User: The target is a BLUF domain-containing protein from Actinoplanes.

Target sequence: MMLSRLLYYSEEHDVGVHGVLRILDEARAGNQREQITGVLAFDRRWFLQCLEGSREVVTRKFLAIARDPRHTGVTLMAFEEVGERLFPDWSMGAINVIDRGSFHPPSMTASSALDTLCGLQAAGATM

Starting binder sequence: QNKGKYRSLLKLFKDAEAELKKEGKLPKKVKDFYDKVVKDFKEGKDKVKKEVEELLKMLIEAIK

A model of the two together, with the target as the first chain:
């Protein structure tokens, strides 16, 4: 299988934790069925999301995401072939960063955005 | 058995629980079930997968 990783950010309009739960609930079954894994980080303004899966499926999912009215300014940061998943057991996770200091995806490189998502996941490990 | 996938979701669910509590909308049953799922998660129990799905459903219902 040709495994791809896609990274994007967007501006959301304070959908809140409850809004993100609804997004996860809507996405979860489809992502599992289509073998998409990934993680969504959010605060009151920004989404930063990573998607992993087959090239065709990830492309189709991203196009649907870009049409979603719950955010604007969808900006692709990276789309590349990869050797393995970074988030292999997550059909979709979400990370609330509202109170975690600076979070500004437009200022990030693709590499620093991936480091940020990986670091946020690791911080959840201390729960 | 990657603990990371459920740990992130349980943290998000805790944040949702806190918002419901602040609004006076958190049923005791939901809080008690959350505490049970966290305990089962820390003990590495396989049933956590089904429990997380049920907890999401309970939280979505409480939000309405």
């Amino acid at each position: 299988m040709m495994l791809s990783r896609l990274l994007y950010y967007s501006e959301e309009h304070d959908v809140g934790v409850h809004g993100v739960l609804r997004i996860l609930d809507e996405a979860r079954a489809g992502n599992q069925r289509e073998q998409i894994t990934g993680v969504l980080a959010f605060d009151r303004r920004w989404f930063l999301q990573c998607l992993e899966g087959s090239r065709e499926v990830v492309t189709r999912k991203f196009l649907a995401i870009a049409r979603d009215p719950r955010h604007t300014g969808v900006t692709l940061m990276a789309f590349e072939e990869v050797g393995e998943r970074l988030f292999p057991d997550w059909s979709m996770g979400a990370i609330n960063v509202i109170d975690r200091g600076s979070f500004h995806p437009p200022s990030m490189t693709a590499s620093s955005a991936l480091d940020t998502l990986c670091g946020l996941q690791a911080a959840g490990a201390t729960m | 058995q990657n603990k990371g996938k459920y740990r992130s979701l349980l943290k998000l669910f805790k944040d949702a629980e806190a918002e419901l509590k602040k609004e006076g909308k958190l049923p005791k049953k939901v809080k008690d079930f959350y505490d049970k799922v966290v305990k089962d998660f820390k003990e590495g129990k396989d049933k956590v997968k089904k429990e997380v799905e049920e907890l999401l459903k309970m939280l979505i219902e409480a939000i309405k």

Expert: Every structure and outcome here is predicted, and none comes from a measurement.

User: The first candidate swaps binder N to T at position 2 and K to L at position 5. Does it outperform the starting design, our reference?

Expert: No, they are predicted to perform alike, so the reference stays. Binder T2, in a loop, touches target D89 more fully than N2 does. In helix 1, binder L5 keeps lysine's contact with target W90 but gives up D89, so the changes may offset each other.

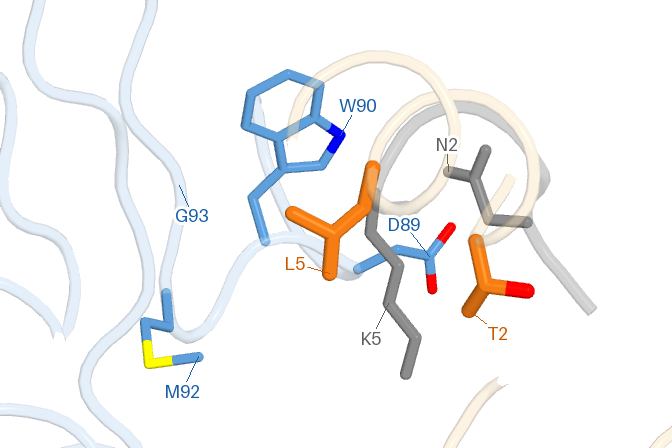
K to L at position 5 and N to T at position 2, with old side chains gray, new ones orange and target residues, including D89 and W90, blue. These views use one predicted model apiece and draw its polar contacts as dashes; a bond that most other predictions lack is treated as absent in the text.

User: Does I to Q at position 60 compromise recognition of the target?

Expert: Yes, predicted recognition suffers, so I60 stays. From binder helix 3, it rests against target L21, R22 and D25. The glutamine candidate cannot be placed reliably, so its contacts are unknown, but a polar amide plausibly suits the target's leucine less well.

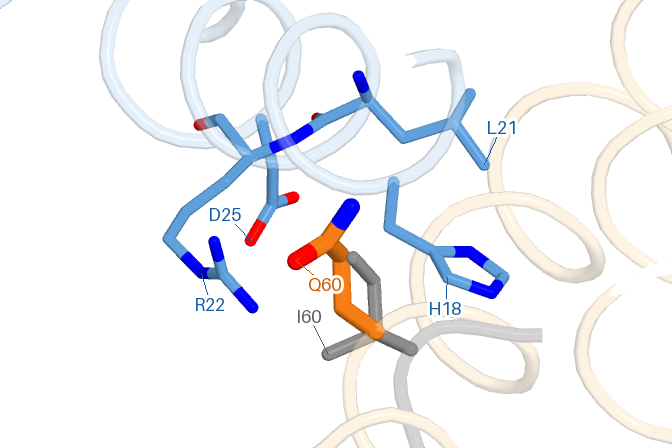
I to Q at position 60, with target L21, R22 and D25.

User: Would S to N at position 8 with K to D at position 57 bind weaker or stronger?

Expert: Stronger, the predictions say, and this becomes the reference. In helix 1, binder residue 8 shifts from target W90 to I95. In helix 3, binder K57 has no stable partner, whereas D57 forms a salt bridge with target R28, despite the like charge of target D25 nearby. Either swap could supply the gain.

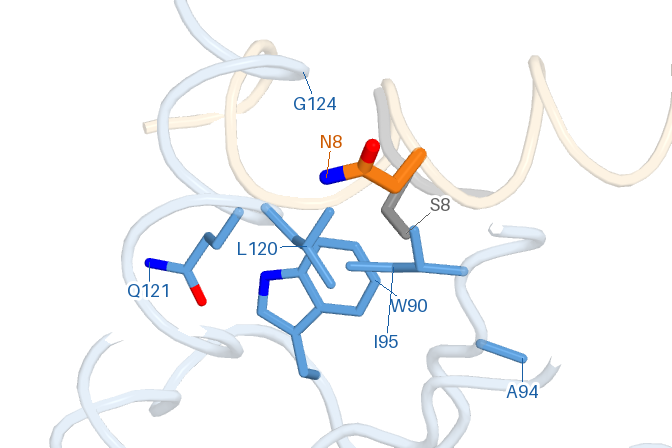
S to N at position 8, with target W90, I95, L120 and Q121.

User: Does Q to S at position 1 with K to R at position 11 outperform the reference?

Expert: Yes, it is predicted to, and both swaps carry forward. Binder position 1 has no lasting target contact either way. Unlike K11, binder R11 reaches target M127, though it also nears the positive target R100. Elsewhere, binder N2 gains a hydrogen bond to target D89, and binder L9 meets target W90. The credit cannot be divided between the swaps.

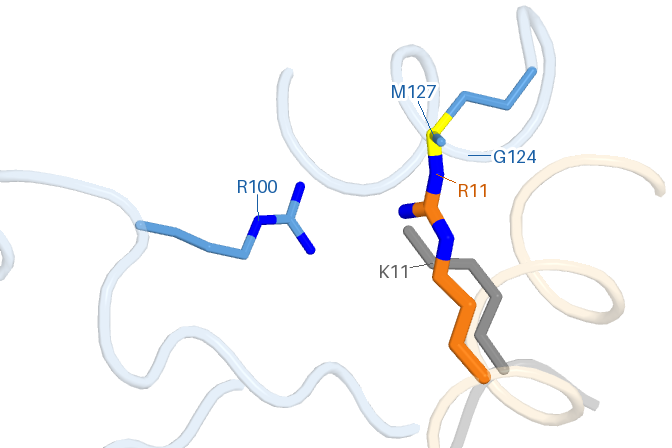
K to R at position 11, with target R100, G124 and M127.

User: Does I to M at position 63 compromise recognition?

Expert: No, predicted recognition is about the same, and the reference stands. Both side chains lie against target H18 and L21 from binder helix 3. The longer methionine also reaches target R22, to no evident benefit.

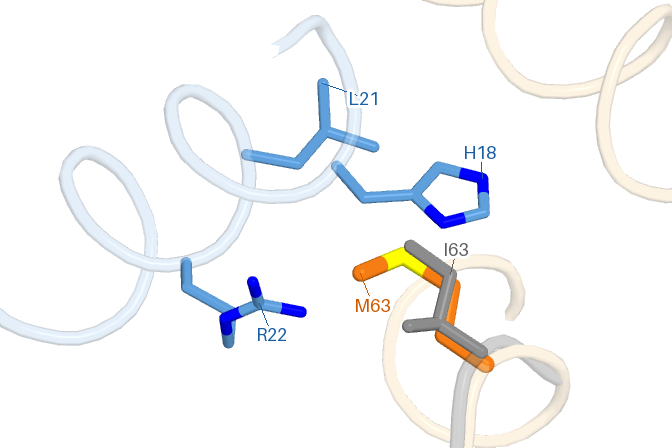
I to M at position 63, with target H18, L21 and R22.

User: Would L to Y at position 59 weaken or strengthen binding?

Expert: It is expected to strengthen it, and Y59 joins the reference. Tyrosine only grazes target L21, which leucine contacts fully, but along helix 3, binder L56 gains target D25 and binder I63 gains target R22. The larger ring may help indirectly, by changing how that helix sits.

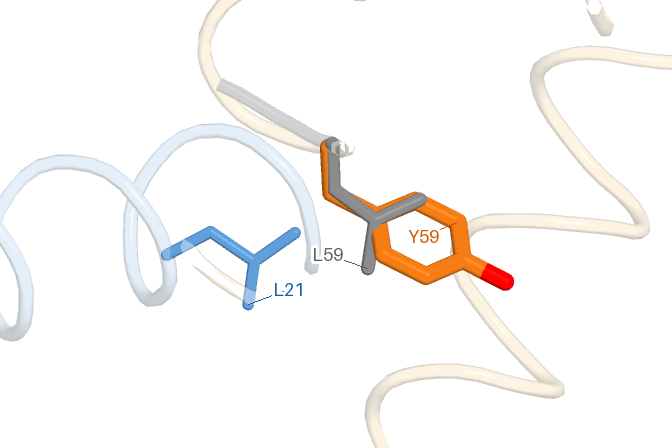
L to Y at position 59, with target L21.

User: Does R to K at both positions 7 and 11 outperform the reference?

Expert: No, it underperforms in the predictions, so neither swap is kept. Binder residue 7 moves its hydrogen bond from the backbone of target G124 to that of M127. Binder K11 touches M127 and escapes the like charge of target R100. However, binder K5 loses hydrogen bonds to the backbone of target G38 and F87, which may outweigh that relief.

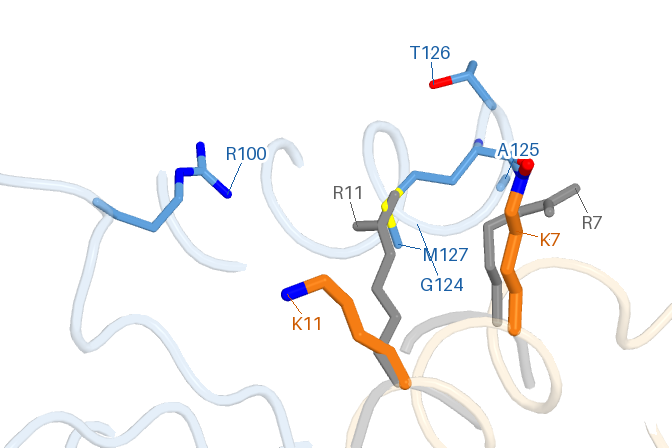
R to K at positions 7 and 11, with target R100, G124 and M127.

User: Does E to D at position 23 with I to L at position 63 compromise recognition?

Expert: Yes, modelled recognition declines, and the reference holds. The shorter binder D23 loses a faint contact with target H18. Binder L63 still meets target H18 and R22, but its backbone no longer hydrogen bonds to R22. Either swap could be responsible.

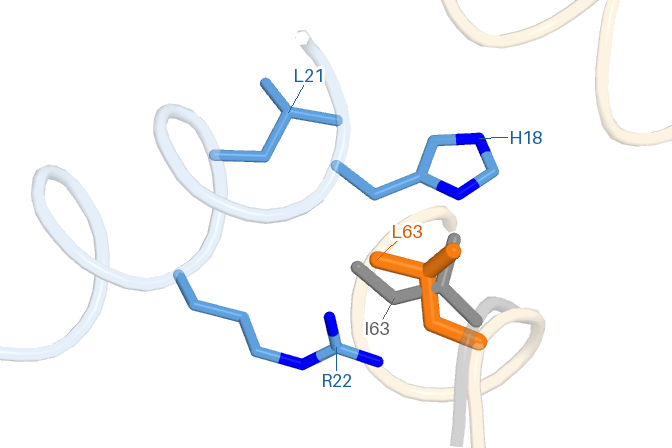
I to L at position 63, with target H18, L21 and R22.

User: Would R to K at position 7 alone bind weaker or stronger?

Expert: Weaker, by prediction, so it is set aside. Lysine still touches target G124 and M127 but lacks arginine's hydrogen bond to the G124 backbone. Binder K5 again loses its bonds to target G38 and F87, so that disturbance needs no swap at position 11.

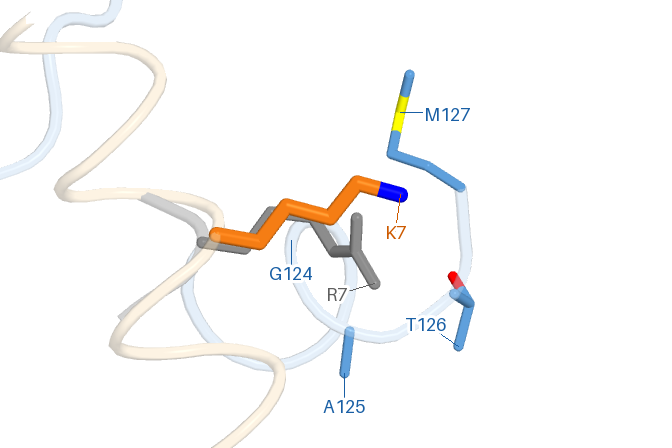
R to K at position 7, with target G124 through M127.

User: Does R to G at position 7 outperform the reference?

Expert: Yes, computed binding improves, making this the reference. Glycine only skims target G124 and M127, but binder N8 gains a hydrogen bond to the target Q121 backbone, and binder L10 and F41 meet target M127 and A125, respectively. Arginine's own bond is evidently dispensable. Removing a long side chain may let the target's tail settle closer, which lysine would not allow.

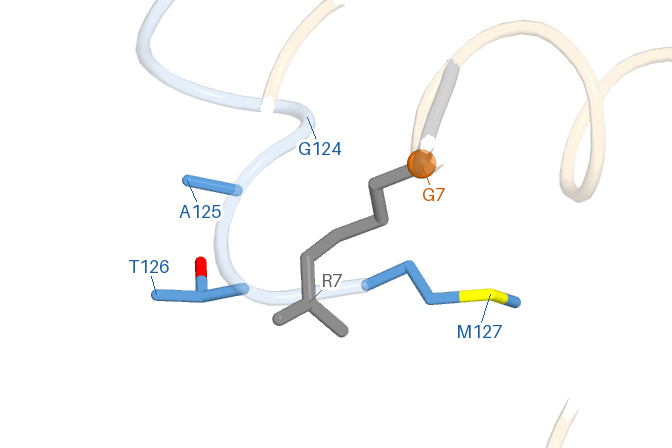
R to G at position 7, with target G124 through M127.

User: Does N to Q at position 2 with N to H at position 8 compromise recognition?

Expert: Yes, severely in the predictions, and both swaps are dropped. Binder Q2 loses light contacts with target P88 and D89. Binder H8 touches target W90 and I95 but lacks asparagine's hydrogen bonds to the backbone of target L120 and Q121. Binder K5 also loses backbone partners. The ring may fit poorly where a small amide sits well, though its effect is not isolated.

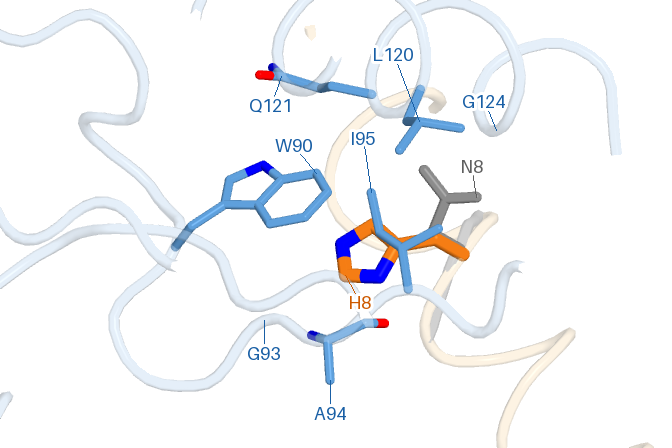
N to H at position 8, with target W90, I95, L120 and Q121.

User: Would L to S at position 10 with E to Q at position 23 bind weaker or stronger?

Expert: Far weaker, as modelled, so the reference is unchanged. Binder S10 loses leucine's hydrophobic contact with target M127, while binder residue 23 brushes target H18 either way. Binder K5 also loses bonds to the target backbone. The contacts point toward position 10 without proving it responsible.

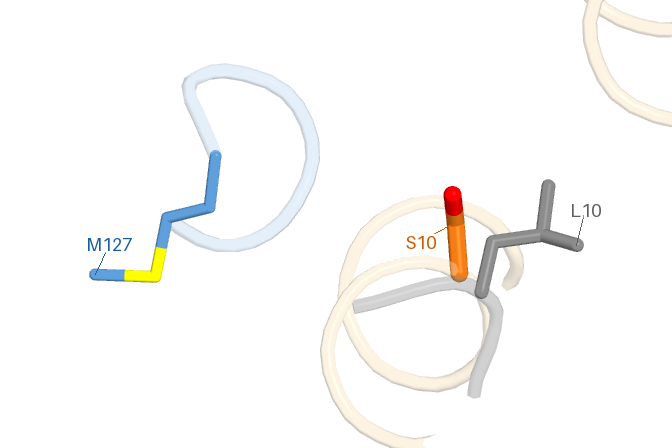
L to S at position 10, with target M127.

User: Does F to S at position 41 outperform the reference?

Expert: No, it is predicted to underperform, so F41 stays. From binder helix 2, the ring covers target A125 and M127, whereas serine hardly reaches M127. Binder K3 and K5 lose contacts too. The target's tail seems to favor a broad nonpolar surface here.

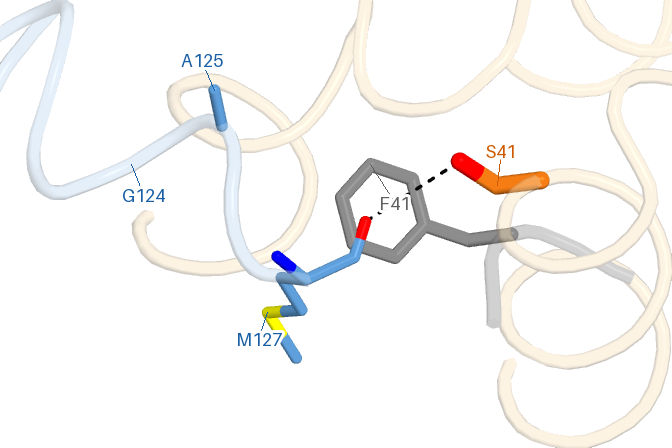
F to S at position 41, with target G124, A125 and M127.

User: Does D to T at position 15 compromise recognition?

Expert: Yes, predicted recognition falls sharply, and binder D15 remains. Both residues touch target V17 from helix 1, but only aspartate hydrogen bonds to target N96. With no other contact changing, that bond looks important; threonine's hydroxyl may lack the reach to replace it.

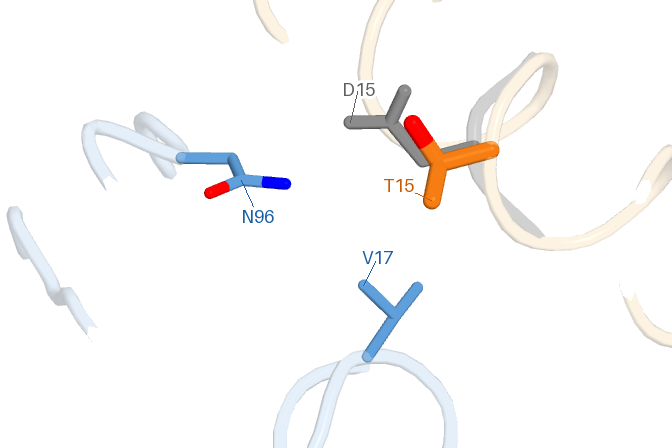
D to T at position 15, with target V17 and N96.

User: Would K to M at position 5 with D to M at position 15 bind weaker or stronger?

Expert: Weaker binding is expected, so neither is adopted. Binder M5 trades hydrogen bonds to the backbone of target G38, F87, P88 and S91 for contacts with target V39, W90 and Q121. Binder M15 touches target V17 and N96 without the hydrogen bond. Added packing apparently fails to repay the lost polar bonds, although the two swaps' effects cannot be separated.

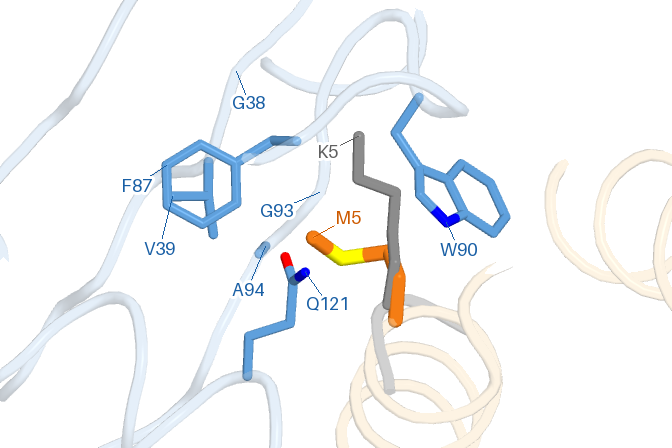
K to M at position 5, with target G38, V39, F87 and W90.

User: Does V to I at position 38 outperform the reference?

Expert: No, its predicted binding is much worse, and valine stays. In helix 2, binder I38 turns a glancing contact with target M127 into a fuller one. Binder A16 and E19 gain target V17, but helix 3 loses interactions with target L21, R22 and L24. The extra bulk may tilt the binder, though the contacts do not clearly explain so large a drop.

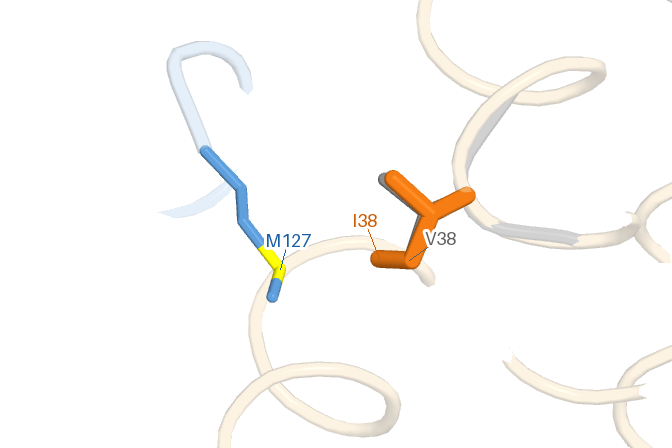
V to I at position 38, with target M127.

User: Which design is best overall?

Expert: The reference that gains G7, which is predicted to bind far better than the start. It also carries S1, N8, R11, D57 and Y59.

Final binder sequence: SNKGKYGNLLRLFKDAEAELKKEGKLPKKVKDFYDKVVKDFKEGKDKVKKEVEELLDMYIEAIK

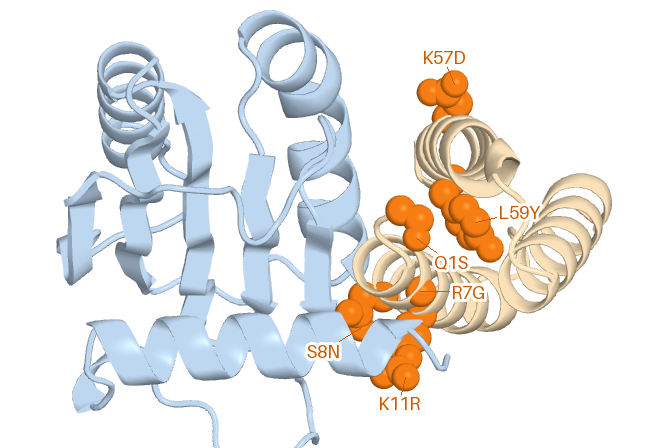
The final complex, with the target pale blue, the binder pale orange and side chains that differ from the start as orange spheres.

User: What does this target want from a binder?

Expert: The predictions favor well-placed polar groups on binder helix 1: K5 for the backbone of target G38, F87, P88 and S91, N8 for the backbone of target L120 and Q121, and D15 for target N96. Around target A125 and M127, they favor hydrophobic binder L10 and F41, with glycine at position 7 and valine rather than isoleucine at 38.

Target L21 is covered by nonpolar binder L12, F13, L56 and I60, with Y59 favored alongside. Binder I63 meets target H18 and R22, and acidic binder D57 pairs with target R28.

The predictions argue against lysine at binder position 7, serine at 41, glutamine at 60 and losing the hydrogen bond at 15. Paired swaps also caution, less firmly, against histidine at 8, serine at 10 and replacing K5 once its backbone bonds have formed.